Mutating a minibinder against acyl carrier protein

The target was a bacterial acyl carrier protein: MNHERVFMLNKIKSAIAKQLSLDVSEVHDDSLIIDDLGADSLDAVELLMELEDQFGVSIPDEDVSELKTVLDIDHYIELKRNENRGNL

The starting minibinder had this sequence: SPEERDRRRRRKRFDAFLFQAFLVLKRRLKEAARRFPRERVEEAKRRGIRALRETMAEVERTDPTDEDIDRLEAELERDVDQVLREVFGDQ

In silico complex, binder last:
Amino acid sequence: MNHERVFMLNKIKSAIAKQLSLDVSEVHDDSLIIDDLGADSLDAVELLMELEDQFGVSIPDEDVSELKTVLDIDHYIELKRNENRGNL
Amino acid sequence: SPEERDRRRRRKRFDAFLFQAFLVLKRRLKEAARRFPRERVEEAKRRGIRALRETMAEVERTDPTDEDIDRLEAELERDVDQVLREVFGDQ
């Protein structure tokens, strides 16, 4: 994983920790947002809204249910950012 | 137990509604962002999320029946519509 990817993952972990009032050390790549990190369904969707705003991506309604782990979110945001850059 | 299975079914039903209500709110806020200043969109977002959280807290507190859930769903839809009308005006 290159430095940009590690930096992005750390930013995502920091955003998750902030939104859920956790220490960042509690947030692992394979953490389930709801089951492991204690988010309820509304916490999860508020988190996704914050991530859309912070990273300049749009998460279509049909994709929201697929984003269960920290790493799922990271891969999705990277994919969407690459699509935006690739379209330019 | 049958009772516990029914409680899980009612909670799953409500969670699905809450998720759909959130998606509607998110879509309407995105549409509003094209027409209104960010500060007003953030106000509507805060108030809309508060309405969803208050409804969720009521469900957790009361463990409502299906009939009560029907009422809560209708009330939440009206509350969200009212927030949007109050913040963005009659549009």

All structures and effects here come from comparing computer predictions of the complex, and none was measured.

Round 1 made two mutations in the binder, R27->K in helix 1 and R53->I in helix 2. R27 had formed a salt bridge with the target's D61, while R53 had rested on the target's L42 and paired with its D43 and E46. The variant was predicted to bind worse and had no reliable bound position. Lysine keeps a positive charge and isoleucine does not, so R53->I was the likelier cause, though neither was tested alone.

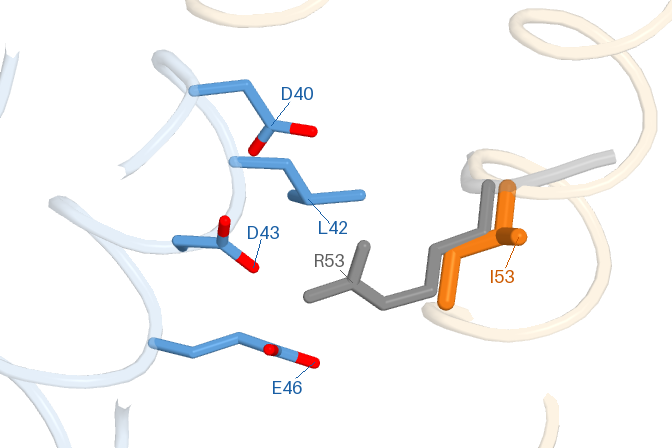
R53->I laid onto the earlier pose, with the old side chain gray, the new one orange, and target residues D40, L42, D43 and E46 blue. The close-ups each come from a single predicted structure, whose polar contacts are dashed; the description keeps to bonds found in a majority of the models.

Round 2 tried K45->G in helix 2 of the starting design, where the lysine had lain against the target's M49. This was predicted to diminish binding, and the complex became uncertain. The carbon chain of lysine can cover a hydrophobic neighbor. Glycine offers no such surface and tends to loosen helices, and either could have mattered.

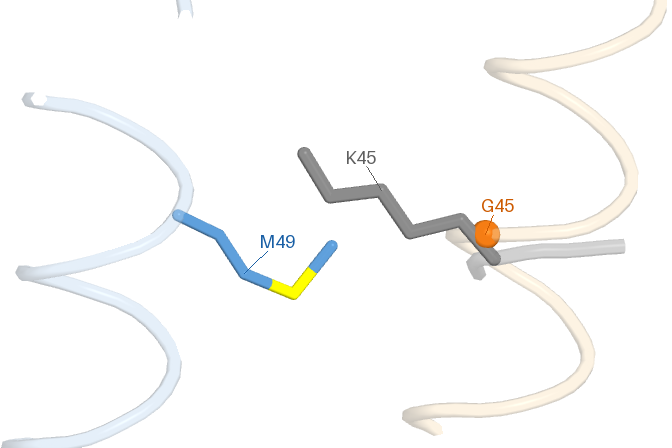
K45->G beside the target's M49.

In round 3, Q20->E altered a helix 1 residue that had no lasting contact with the target. Predicted binding stayed about the same, and the mutation was not kept. E20 also stayed clear of the target, which may explain why the charge was tolerated. Elsewhere, the binder's K26 reached the target's M49 and its K30 paired with the target's E52, to no evident benefit.

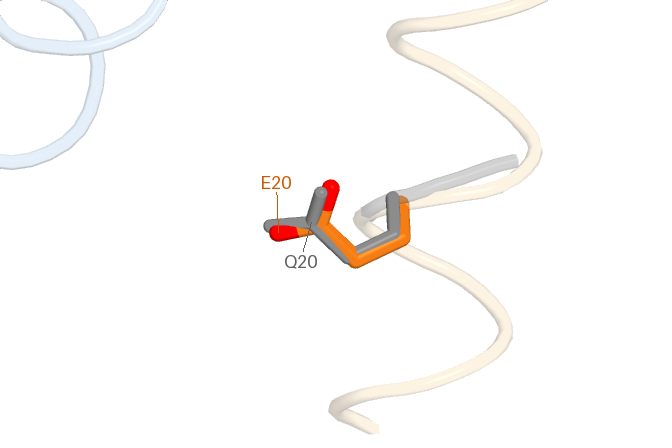
Q20->E, with no target residue near enough to draw.

Round 4 combined E4->D and K26->M in helix 1. E4 had been outside the interface, whereas K26 had made a salt bridge to the target's E52 and a hydrogen bond to the backbone of its I59. The pair was predicted to bind worse, with no dependable placement on the target. Methionine is similar to lysine in length but can make neither polar interaction, which probably accounted for the loss.

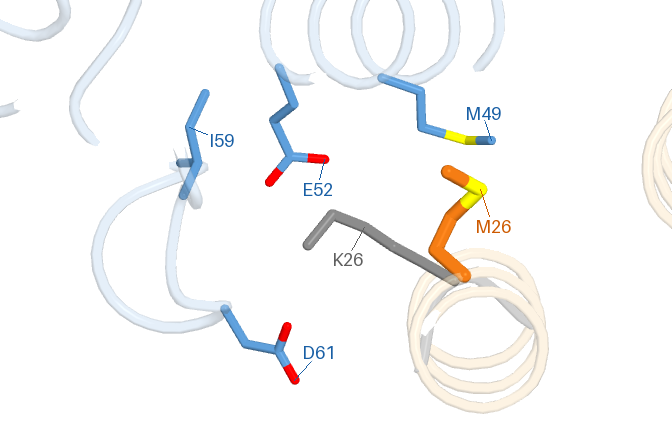
K26->M laid onto the earlier pose, with target residues M49, E52, I59 and D61.

Round 5 used K45->W to replace the binder lysine that lay on the target's M49. Tryptophan was predicted to diminish binding, and no trustworthy complex emerged. Since both a tiny and a bulky replacement had fallen short, the site seemed to prefer lysine's slender shape, its charge, or both.

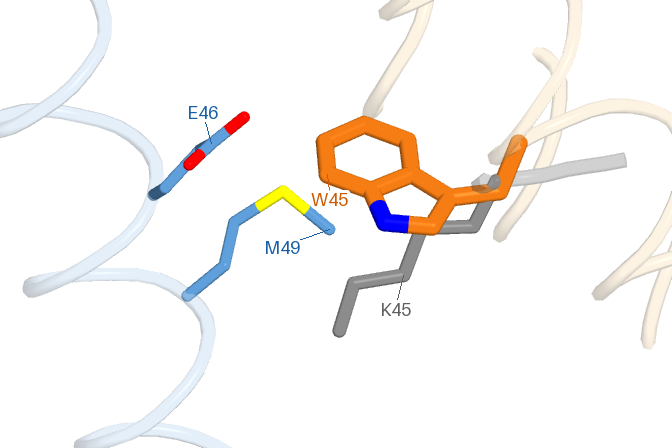
K45->W near the target's E46 and M49.

Round 6 brought K26->N and K30->S into helix 1. K26 had engaged the target's E52 and I59, and K30, a turn along, had hydrogen bonded to the target's S58. This variant was predicted to bind worse, and its contacts could not be assigned. Both replacements are polar but short and neutral, so they probably lacked the reach and charge to hold this acidic region.

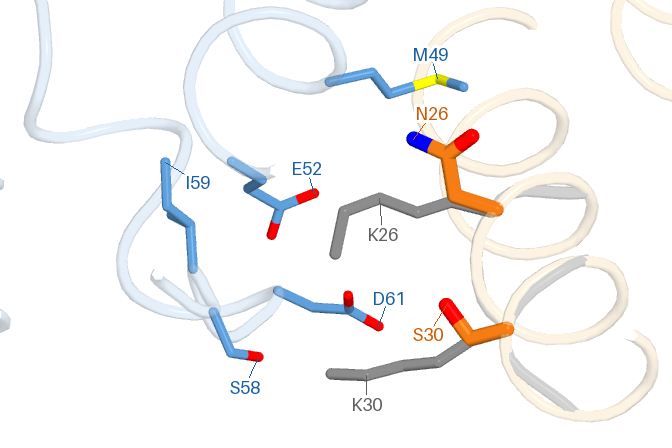
K26->N and K30->S laid onto the earlier pose, with target residues M49, E52, S58, I59 and D61.

Round 7 paired K30->T with K45->I, changing the lysines that had touched the target's S58 and M49, respectively. Together they were predicted to diminish binding, leaving the binder's placement unclear. Each removed a positive charge and added a beta-branched side chain, which helices accommodate less readily, but their effects could not be separated.

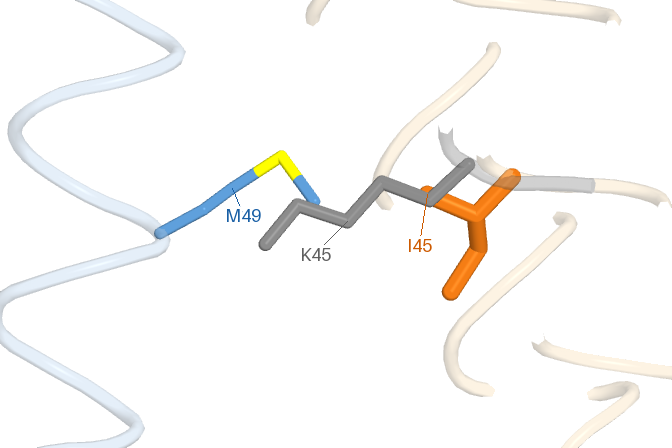
K45->I next to the target's M49.

In round 8, helix 1 received L23->P and K26->Y. L23 had leaned on the target's D61, close to where K26 held the target's E52 and I59. The result was predicted to bind worse and gave no convincing complex. Proline may have distorted the helix, and tyrosine could not have kept the salt bridge. The starting sequence remained the working design.

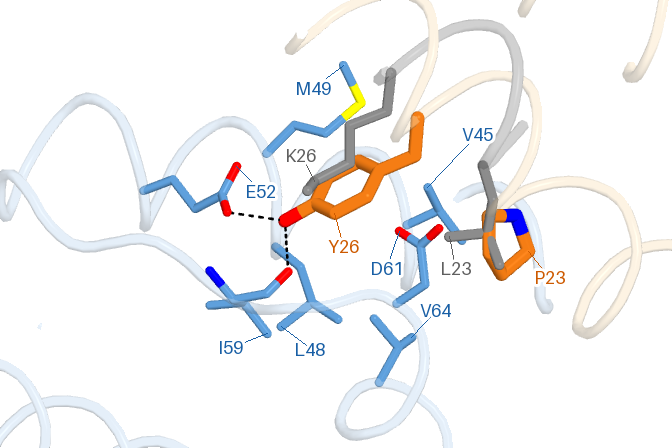
L23->P and K26->Y among target residues V45, M49, E52, I59, D61 and V64.

Round 9 tested R11->L, at a helix 1 position with no persistent target contact. It was predicted to boost binding and entered the working design. L11 did not engage the target either, but the binder's D15 gained a hydrogen bond to the target's S41, and its F22 settled against the target's L42 and E46. The effect appeared indirect, perhaps a change in how helix 1 sat.

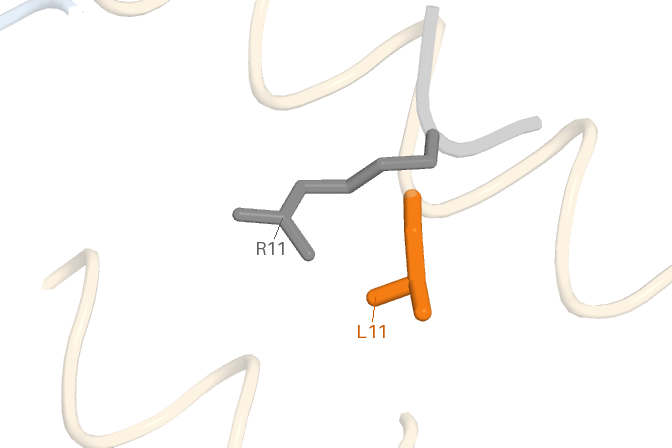
R11->L, with no target residue within drawing range.

Round 10 made F19->S in helix 1, where the ring had covered the target's S41, V45 and V64. Compared with the new working design, the variant was predicted to bind worse, and it could not be placed reliably. A small polar serine was probably a poor partner for two hydrophobic valines.

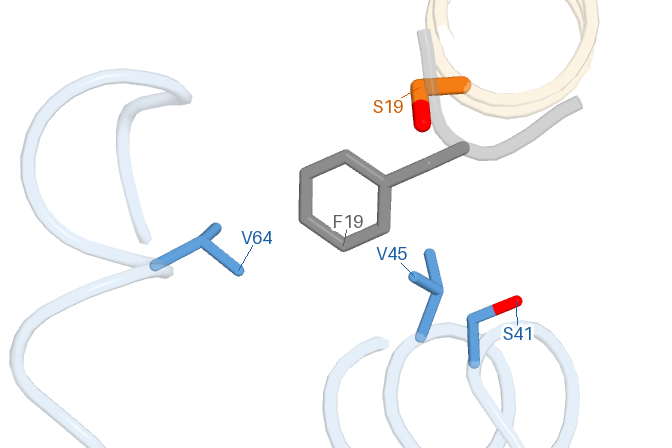
F19->S facing the target's S41, V45 and V64.

Round 11 changed the same phenylalanine with F19->V and added D79->L in helix 3, away from the interface. This combination was predicted to bind better, and both mutations were carried forward. V19 only grazed the target's S41 and V45, and L79 made no regular contact, so the contacts did not explain the gain. A compact nonpolar residue may have suited position 19, or L79 may have helped the binder's own fold.

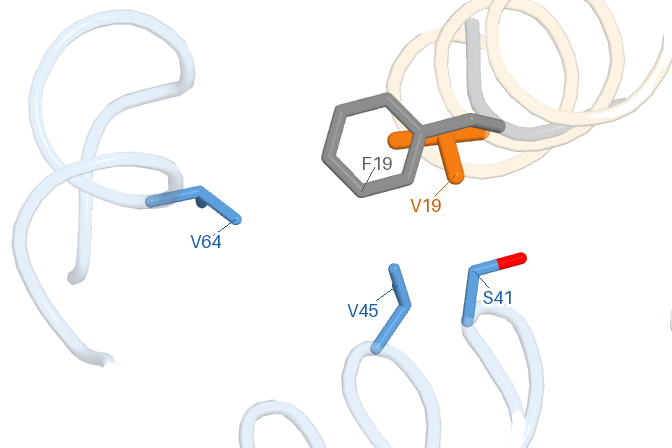
F19->V with target residues S41, V45 and V64.

Round 12 introduced L23->R and K26->Y. In the working design, L23 lay against the target's V45, D61 and V64, while K26 touched the target's M49 and bonded to its E52 and I59. The variant was predicted to bind far worse. R23 formed a salt bridge with the target's D61 and touched its V45 and M49, and Y26 lay on that methionine and hydrogen bonded to its backbone. These contacts apparently could not make up for the lost links to E52, I59 and V64.

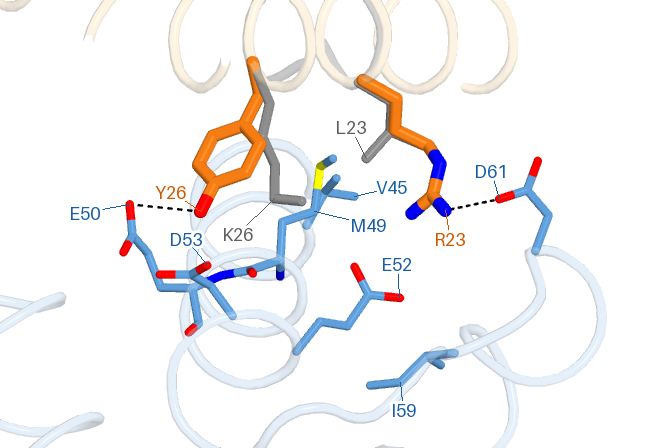
L23->R and K26->Y, with the old binder laid onto the new pose, near target residues V45, M49, E52, I59 and D61.

Round 13 joined K30->Q in helix 1 with M56->W in helix 2. K30 had bonded to the target's S58, and M56 had rested on the target's D40 and L42. The two were predicted to diminish binding greatly. Q30 hydrogen bonded to the target's E52 instead, which the binder's K26 now also pressed against, and W56 held no stable contact. The tryptophan may have been too large for its site, though the lost lysine could also have contributed.

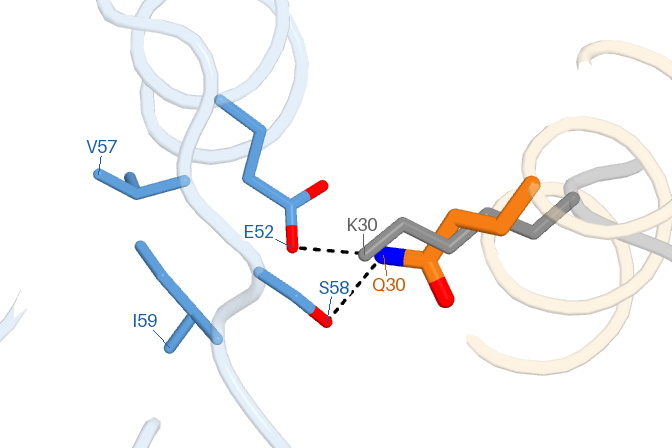
K30->Q near the target's E52, V57, S58 and I59.

In round 14, D15->Y replaced the helix 1 aspartate that had hydrogen bonded to the target's S41. The mutant was predicted to bind far worse. Yet Y15 lay across the target's D40, S41 and L42, with hydrogen bonds to D40 and to the backbone of the other two. Those contacts did not explain the drop, although making room for the ring may have disturbed the overall fit.

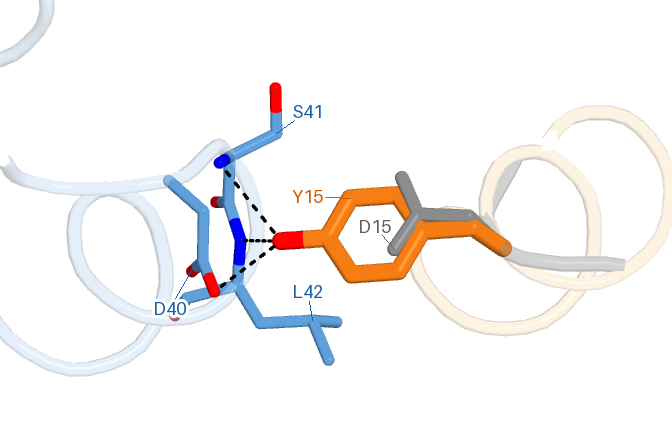
D15->Y, with the old binder laid onto the new pose, beside target residues D40, S41 and L42.

Round 15 made F22->I and V24->S in helix 1. F22 had spread over the target's L42, V45, E46 and M49, while V24 had no consistent partner on the target. The pair was predicted to boost binding and joined the working design. I22 touched just the target's L42 and V45, and S24 stayed off the interface. Isoleucine may have fitted those aliphatic side chains more neatly, but neither mutation could be credited alone.

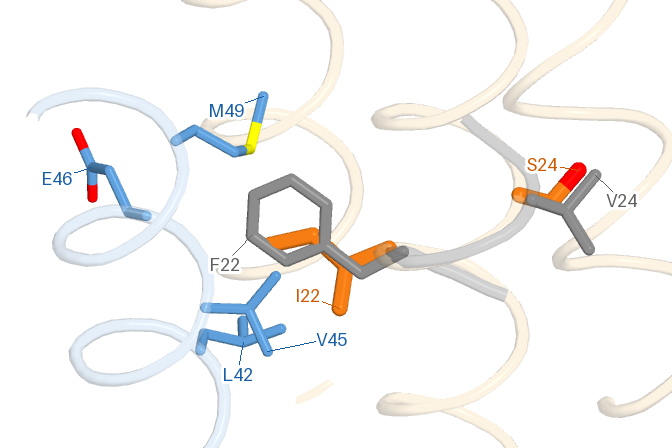
F22->I and V24->S, with target residues L42, V45, E46 and M49.

Round 16 tried F14->A and V19->F, also in helix 1. F14 had not engaged the target, and V19 had merely brushed the target's S41. This version was predicted to bind worse. F19 again covered the target's S41, V45 and V64, but the binder's M56 lost contact with the target's L42. The ring may have shifted the binder, or removing F14 may have weakened its internal packing.

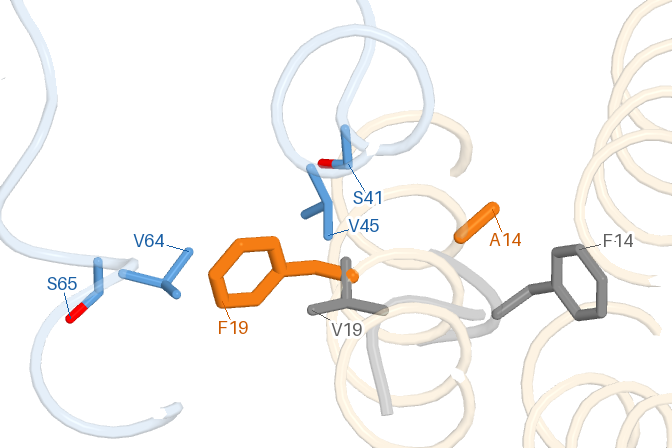
V19->F and F14->A, with target residues S41, V45, V64 and S65.

Round 17 tested M56->Q in helix 2, where methionine had touched the target's L42. The variant was predicted to bind about as well as the working design, which kept M56. Q56 hydrogen bonded to the target's D40 instead. A flexible side chain of similar size could apparently trade a hydrophobic contact for a polar one.

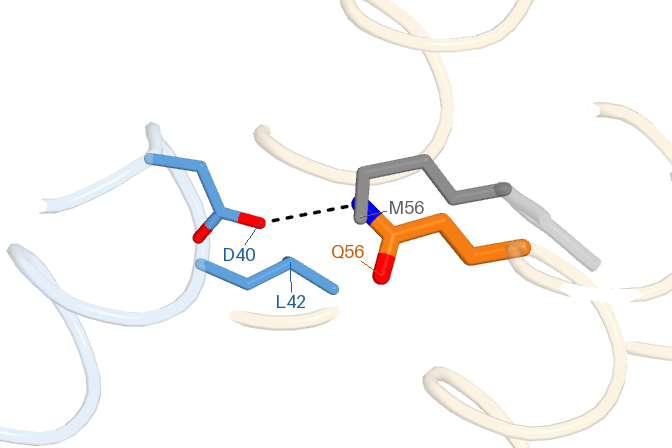
M56->Q beside the target's D40 and L42.

Round 18 examined K30->Q by itself. In the working design, this lysine made both a salt bridge to the target's E52 and a hydrogen bond to its S58. The mutation was predicted to diminish binding. Q30 only skimmed those two residues, suggesting that lysine's charge and length mattered, in keeping with the earlier variants that put neutral residues here.

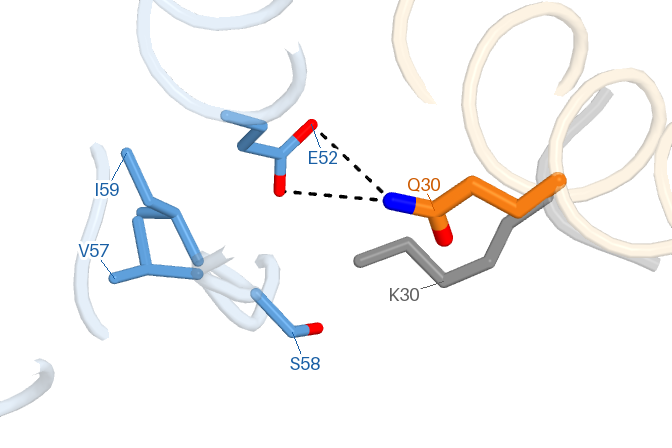
K30->Q with target residues E52, V57, S58 and I59.

Round 19 placed E42->K and I49->E in helix 2. E42 had sat near the like charge of the target's D53, and I49 had lain against the target's E46. The variant was predicted to bind far worse. K42 found no steady partner, while E49 stayed against the target's E46, bringing two negative charges together. That repulsion was the likeliest cause, though it was not tested separately.

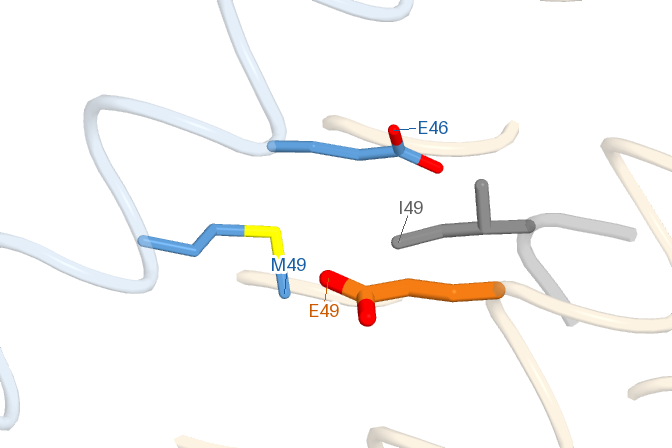
I49->E next to the target's E46 and M49.

The best design overall came from round 15. It carried R11->L, F19->V, F22->I, V24->S and D79->L, and was predicted to bind far better than the start.

Its sequence was: SPEERDRRRRLKRFDAFLVQAILSLKRRLKEAARRFPRERVEEAKRRGIRALRETMAEVERTDPTDEDIDRLEAELERLVDQVLREVFGDQ

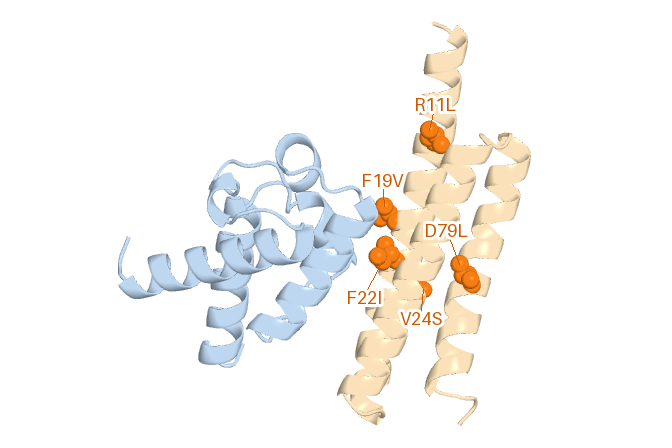
The final complex, with the target pale blue, the binder pale orange, and side chains that differ from the start as orange spheres.

Against this target, the predictions favored a hydrophobic center surrounded by long, positively charged side chains. In the center, the binder's L18, I22, L52 and M56 gathered around the target's L42, and its I22 and L23 covered the target's V45. Compact nonpolar residues at binder positions 19 and 22 belonged to the best variants, although each arrived with a second mutation. Position 56 accepted either methionine or glutamine, and position 15 did much better with a small aspartate bonded to the target's S41 than with tyrosine.

Around that center, the predictions favored lysine at binder position 26 for the target's E52 and I59 backbone, at 30 for its E52 and S58, and at 45 for its M49 and E50. Single mutations supported the last two, while position 26 was only changed in pairs. Binder arginines met the other acids, with R27 on the target's D61, R38 on its D53, and R53 on its D40, D43 and E46. The changes to avoid, by these predictions, were neutral replacements for those lysines, serine at 19, and probably isoleucine at 53, proline at 23, tryptophan at 56 and an acid at 49. Extra contacts from a bulkier side chain were no guarantee of better predicted binding.